Researcher: This site on a peptidyl carrier protein from Pseudomonadota mixes oily side chains with charged and hydroxyl-bearing ones, so a binder must cover the former without stranding the latter.

The target is: MLGNKLLAYIAENYLGGECQQFALDTPLLELNIIDSSALFDLVDLLRREAGVTVPLKAVVPTNFKSVQHMLDLVERLQSESRPALAQAAGVA

The starting minibinder, 89 residues long, is: SAEERELYDTVLSLPDNFLRHSKRAVAEYRRAGKSDAETRAAVERIDRRFESYGEMMREQAGDDPDLRALVDEYVRALAAYRAEMRAEL

Predicted starting complex, target first:
């Protein structure tokens, strides 16, 4: 799952490999686990692992406060790439 | 606007992060007894990361004049810190 890949990446690159000490809702920026340069590294990861291109205007702390925020961003971007009818009801 | 300010703050904090990460790497390598060449290579890896951020931002800015101006400001600020690191090494 994408969430587990994000947790593992962050644990490995910013916490010395101990992902058990944080969760999807851990406030990564507030706790200084990541900084603004990490946002751009994570954008590259999202492109590779989820196939989404995060627009520059969305590369901001609000979207990267936690892994859950990043998952919500990805869902929003993927939803914008799909027809609204297919999304709304699973019909058609 | 608040959204523009958040984006500006994010992008323009990157040159400070480059300097901070580079100085940390130099201090760590020197404490570990690494050669000058190894220390310069570590800073060069950080430099390439921040160069790639600029390339990504330029590509995504397209022809939006406000975004292009922001990326230009980033490139100028990064260049100043690159010169500072070059003088330290």
């Amino acid at each position: 799952m994408l969430g587990n890949k994000l947790l593992a990446y962050i644990a490995e690159n910013y916490l010395g490999g101990e992902c058990q000490q944080f969760a999807l809702d851990t406030p990564l920026l507030e706790l200084n686990i990541i900084d603004s340069s990490a946002l751009f590294d994570l954008v590259d990861l999202l492109r590779r692992e989820a196939g989404v291109t995060v627009p520059l205007k969305a590369v901001v702390p609000t979207n990267f406060k936690s892994v859950q925020h990043m998952l919500d961003l990805v869902e929003r971007l993927q939803s914008e790439s799909r027809p609204a009818l297919a999304q709304a009801a699973g019909v058609a | 606007s608040a959204e523009e300010r958040e984006l500006y703050d994010t992008v323009l904090s990157l040159p400070d992060n480059f300097l901070r990460h580079s100085k940390r790497a130099v201090a760590e390598y020197r404490r570990a007894g690494k050669s000058d060449a190894e220390t310069r290579a570590a800073v060069e890896r950080i430099d390439r990361r921040f160069e790639s951020y600029g390339e990504m931002m330029r590509e995504q800015a397209g022809d939006d004049p406000d975004l292009r101006a922001l990326v230009d400001e980033y490139v100028r600020a990064l260049a100043a810190y690159r010169a500072e690191m070059r003088a330290e090494l």

Modeller: All structures and binding changes here are computed, and none is confirmed by measurement. Each step is compared with the parent sequence, the best design so far.

Researcher: Does the binder mutation His21Lys make binding tighter or looser?

Modeller: Neither, in the prediction. On helix 1, a hydrogen bond to target Asp35 becomes a salt bridge, apparently an even trade. His21 stays.

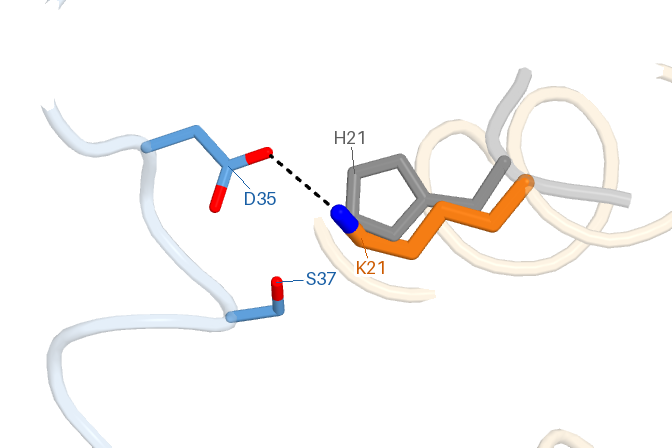
His21Lys near target Asp35 and Ser37, with the old side chain gray, the new one orange and target residues blue. Dashes in these pictures mark polar contacts in a single prediction; some don't hold up in repeat predictions, and the text doesn't count them.

Researcher: If we make Leu7Lys, do we lose affinity?

Modeller: Yes, predicted affinity falls sharply. Leu7, on helix 1, rests against target Leu56, Lys57 and Val60, whereas the variant finds no reliable placement. Burying a charge beside another lysine is probably costly, and Leu7 stays.

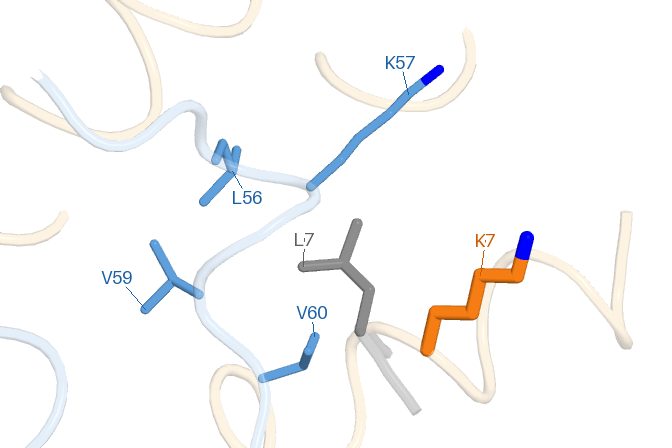
Leu7Lys, laid onto the parent's pose, near target Leu56, Lys57 and Val60.

Researcher: How does Thr10Trp change binding?

Modeller: It erodes predicted binding severely. Thr10, on helix 1, only grazes target Ser36, Leu39, Phe40, Val59, Val60 and Pro61. Tryptophan yields no dependable complex, perhaps for lack of room, and is dropped.

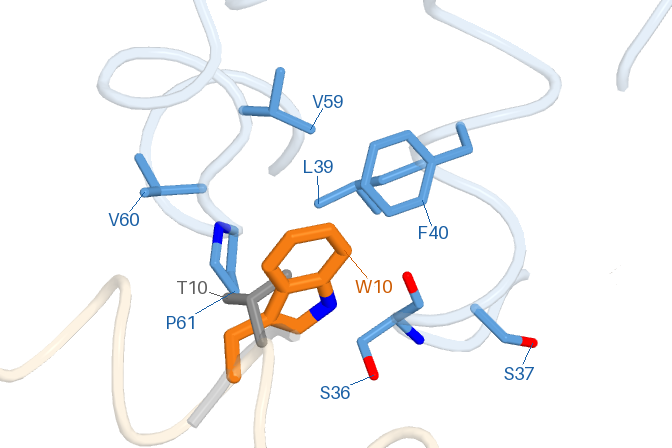
Thr10Trp near target Leu39, Phe40 and Pro61.

Researcher: What does Glu28Ala do to recognition?

Modeller: Predicted recognition is essentially the same. Neither side chain at this helix 1 position holds a target contact. Binder Gln60 loses its hydrogen bonds to the target backbone without evident cost. The parent is unchanged.

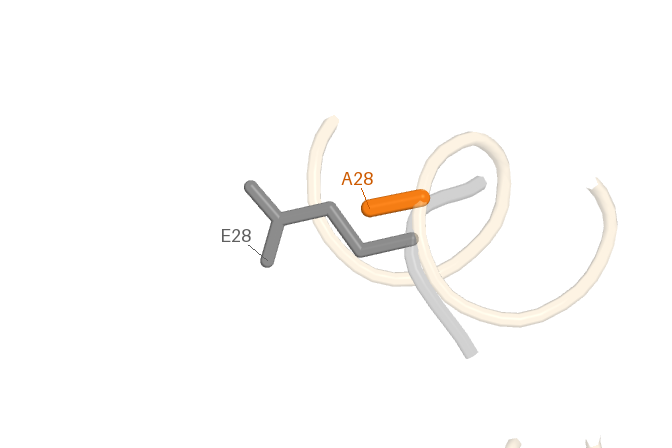
Glu28Ala, with no target residue close enough to draw.

Researcher: Does Tyr81Lys bind more tightly or more loosely?

Modeller: More tightly, by prediction. Neither residue, on helix 3, steadily touches the target, so contacts do not explain the gain. This becomes the parent sequence.

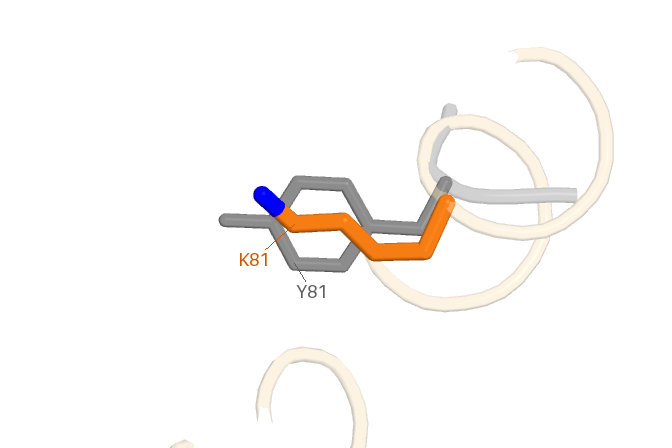
Tyr81Lys, with no target residue close enough to draw.

Researcher: Does Glu6Arg cost affinity?

Modeller: Yes, computed affinity falls. Glu6, on helix 1, lies against target Val60 and Pro61 and hydrogen-bonds to the side chain and backbone of Thr62. Arginine retains only the Val60 contact, probably because it cannot accept those bonds. Glu6 stays.

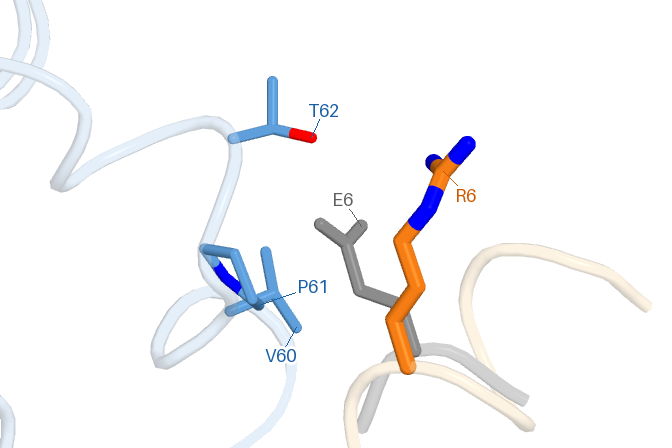
Glu6Arg near target Val60, Pro61 and Thr62.

Researcher: How does Asn17Ile alter binding?

Modeller: It boosts predicted binding. On helix 1, asparagine's hydrogen bond to target Ser36 gives way to packing against Asp35 and Ser36, and binder Ser13 also loses its bond to Ser36. Covering this polar spot seems worth more than those bonds. Ile17 joins the parent sequence.

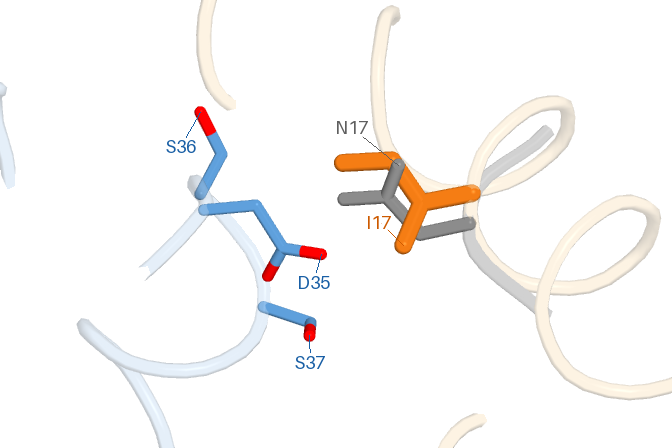
Asn17Ile near target Asp35, Ser36 and Ser37.

Researcher: How does Tyr53Ala/Met56Phe affect recognition?

Modeller: Modelled recognition improves. Both sit on helix 2. Tyr53 touches target Ser37, Phe40 and Asp41, hydrogen-bonding to the last, while alanine touches only Phe40. Binder Met56 reaches only Phe40, but phenylalanine adds target Val43, Leu56 and Val59. Binder Arg49 also gains a hydrogen bond to target Ser37. Shrinking one residue may make room for the other, though this step cannot divide the credit. Both are carried forward.

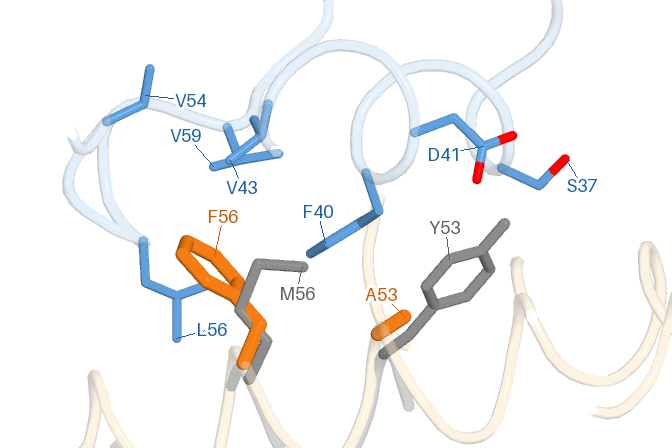
Tyr53Ala/Met56Phe near target Phe40, Asp41, Val43, Leu56 and Val59.

Researcher: Is binding tighter or looser with Thr10Gln/Phe50Tyr?

Modeller: Far looser, in the prediction. Thr10 lightly brushes the target and Phe50, on helix 2, leans on target Ser37, but the variant has no trustworthy pose. Either larger side chain could be crowding the interface. Neither is kept.

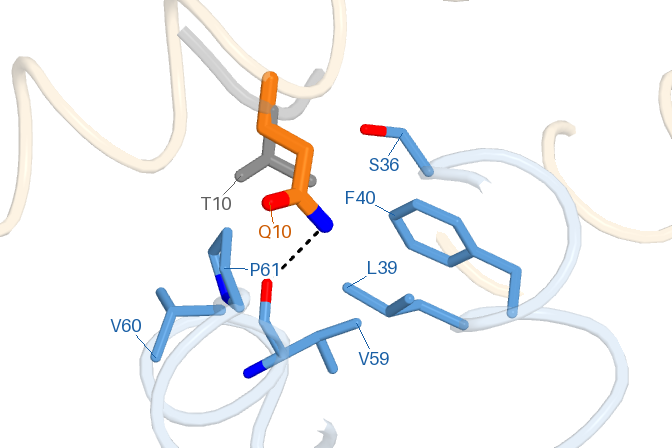
Thr10Gln near target Ser36, Leu39 and Phe40.

Researcher: Do we lose affinity with Leu7Met?

Modeller: No, predicted affinity is kept. Methionine still meets target Leu56 and Lys57, though not Val60. Another uncharged, greasy side chain seems adequate, but Leu7 remains.

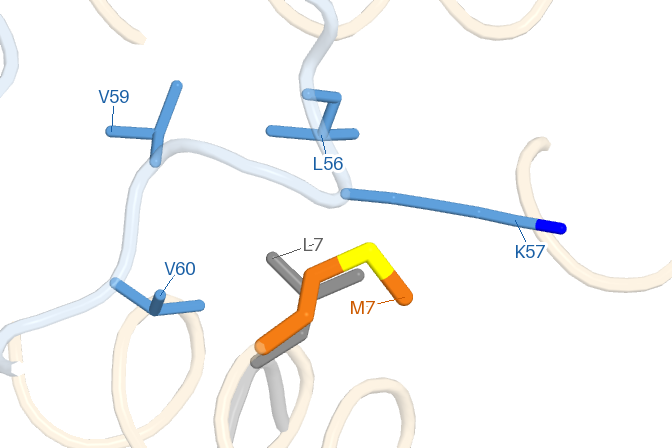
Leu7Met near target Leu56, Lys57 and Val60.

Researcher: What does Glu6Gln do to binding?

Modeller: It leaves computed binding as is. Glutamine preserves the packing and both hydrogen bonds to target Thr62, although binder Leu7 slips off target Val60. Shape and a hydrogen-bond acceptor seem to matter more than negative charge. The parent keeps Glu6.

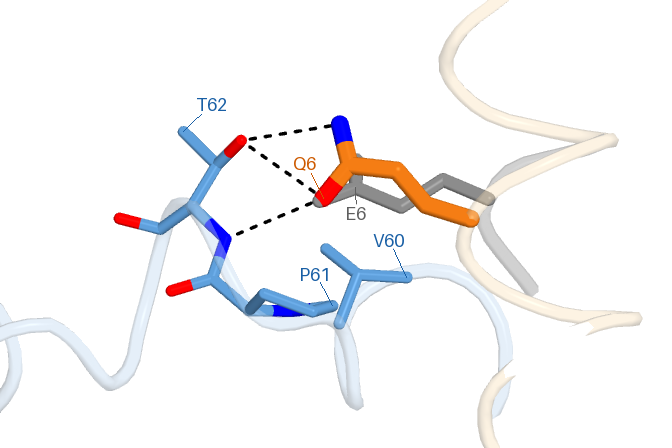
Glu6Gln near target Val60, Pro61 and Thr62.

Researcher: What happens to recognition with Met57Tyr?

Modeller: It is predicted to suffer greatly. Binder Met57, on helix 2, spans target Phe40 and Leu56, while tyrosine reaches only the leucine. Binder Phe56 and Gln60 lose contacts with that leucine, and Arg49 loses its bond to target Ser37. The rigid ring probably disturbs its neighbours' fit, and Met57 stays.

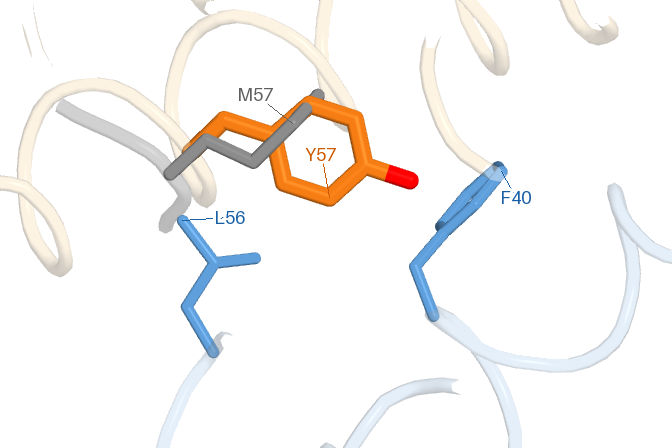
Met57Tyr near target Phe40 and Leu56.

Researcher: Does Phe56Met tighten or loosen binding?

Modeller: It loosens predicted binding. Phenylalanine covers target Phe40, Val43, Leu56 and Val59, whereas methionine now touches only Val43. This isolates the ring's value alongside binder Ala53, presumably in filling the hydrophobic patch. Phe56 stays.

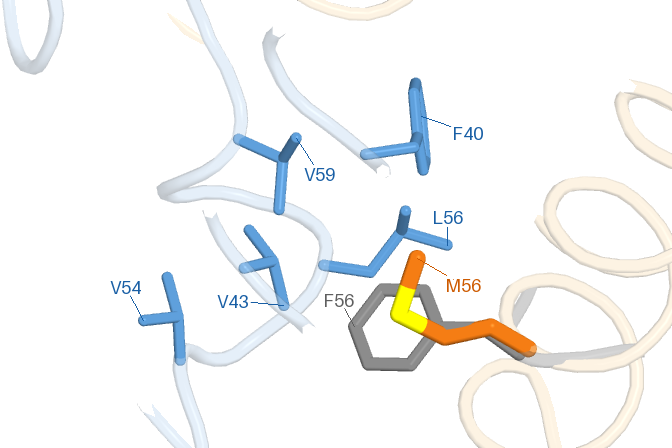
Phe56Met near target Phe40, Val43, Leu56 and Val59.

Researcher: If we make Ala53Val/Leu67Gln, does affinity drop?

Modeller: Yes, in the model. Valine still touches target Phe40, while position 67, on binder helix 3, shifts from target Lys57 to Leu56. Binder Phe56 loses target Leu56 and Val59. Extra bulk or extra polarity could be responsible, and neither mutation is kept.

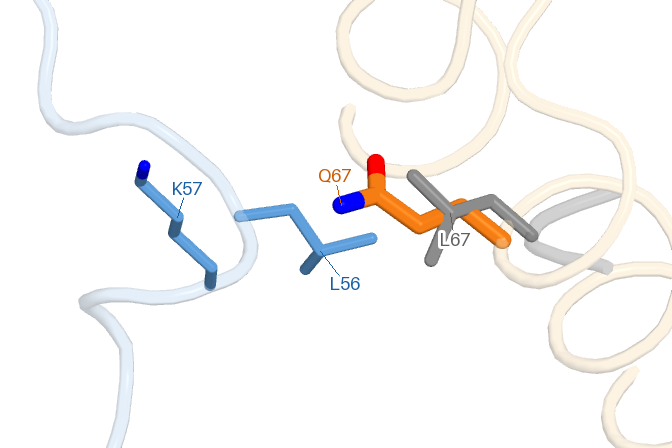
Leu67Gln near target Leu56 and Lys57.

Researcher: How does Leu7Phe/Arg49Leu change binding?

Modeller: It erodes predicted binding badly. Phenylalanine keeps target Leu56 and Lys57 but misses Val60. On helix 2, leucine merely lies against target Ser37 and Asp41, where arginine makes a hydrogen bond and a salt bridge. Leaving Asp41 unpaired may hurt, but the ring could too. Both are dropped.

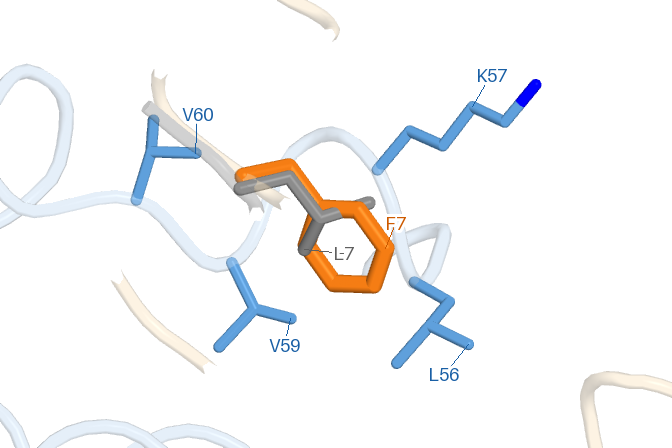
Leu7Phe near target Leu56, Lys57 and Val60.

Researcher: Does Arg86Glu affect recognition?

Modeller: Computed recognition looks much the same. Neither residue, on helix 3, makes lasting target contact, which may be why reversing the charge matters little. Arg86 stays.

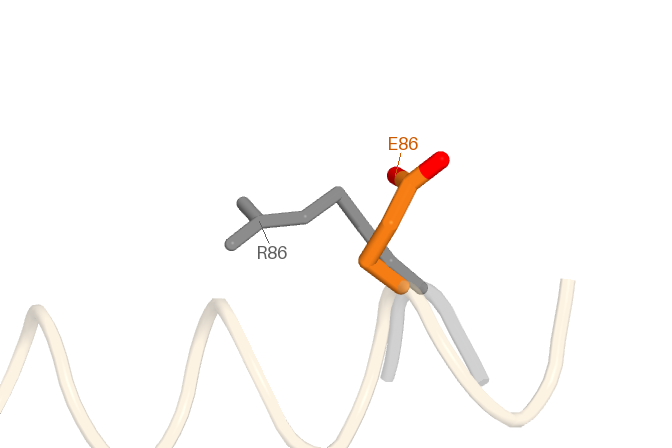
Arg86Glu, with no target residue close enough to draw.

Researcher: Does Leu7Pro bind more tightly or more loosely?

Modeller: Neither; it is expected to bind about as well. Proline keeps target Lys57 and Val60 but loses Leu56. It is nonpolar, and its usual disruption of helices may be milder this near the start of one. Leu7 remains.

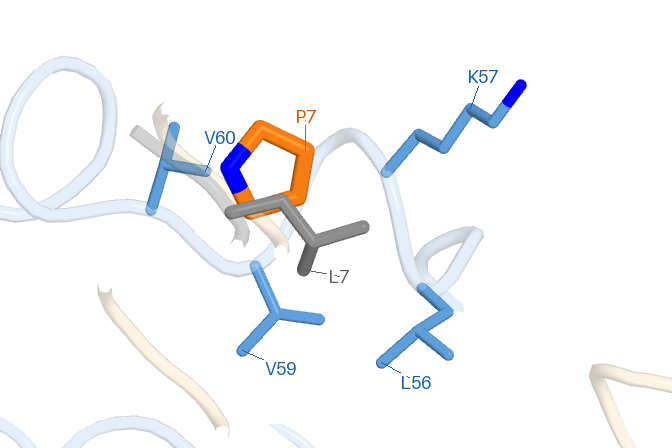
Leu7Pro near target Leu56, Lys57 and Val60.

Researcher: Do we lose affinity with Thr10Tyr?

Modeller: Yes, predicted affinity falls steeply. Unlike the barely engaged threonine, tyrosine presses on target Ser36, Leu39, Phe40 and Pro61 and hydrogen-bonds to the Ser36 backbone. But binder Leu14 loses target Ser36, and Ile17 loses both Asp35 and Ser36, suggesting that the ring wedges helix 1 away. Thr10 stays.

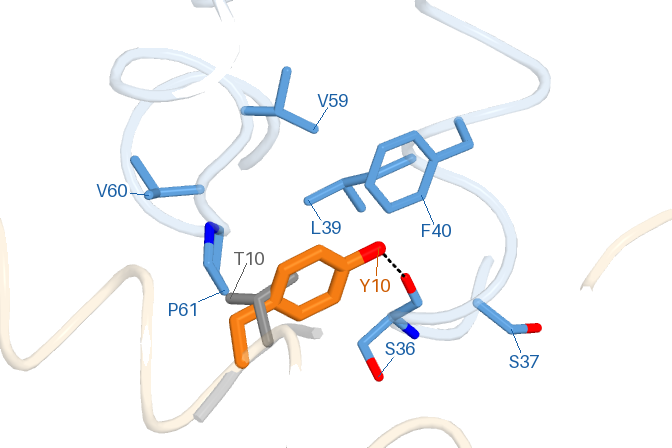
Thr10Tyr near target Ser36, Leu39, Phe40 and Pro61.

Researcher: Which design is best overall?

Modeller: Asn17Ile/Tyr53Ala/Met56Phe/Tyr81Lys, which is predicted to bind far better than the start, with a confidently modelled interface.

Its sequence is: SAEERELYDTVLSLPDIFLRHSKRAVAEYRRAGKSDAETRAAVERIDRRFESAGEFMREQAGDDPDLRALVDEYVRALAAKRAEMRAEL

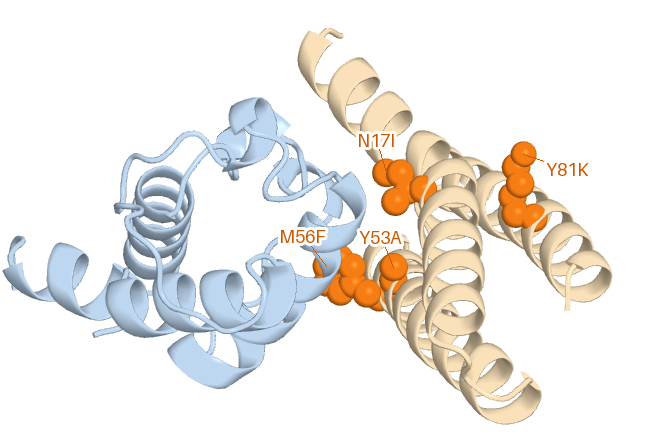
The final complex, target pale blue and binder pale orange, with side chains that differ from the start as orange spheres.

Researcher: What does this target want from a binder?

Modeller: The predictions favor hydrophobic cover over target Phe40, Val43, Leu56 and Val59, supplied by the binder's aromatic Phe56, flexible Met57 and small Ala53. Binder Leu14, Ile17 and Phe50 cover the stretch around target Ser36 and Ser37. Binder position 7 suits leucine, methionine or proline.

Around that core, they favor glutamate or glutamine at binder position 6 for target Thr62, and histidine or lysine at 21 for target Asp35. Binder Arg49 pairs with target Asp41, though its worth is not isolated. Lysine at binder position 81 is favored for reasons the contacts do not reveal.

They disfavor positive charge at binder positions 6 and 7, tyrosine at 57, and methionine at 56 alongside Ala53. Binder position 10 is best left small, since even a ring that adds contacts there appears to cost its neighbours theirs.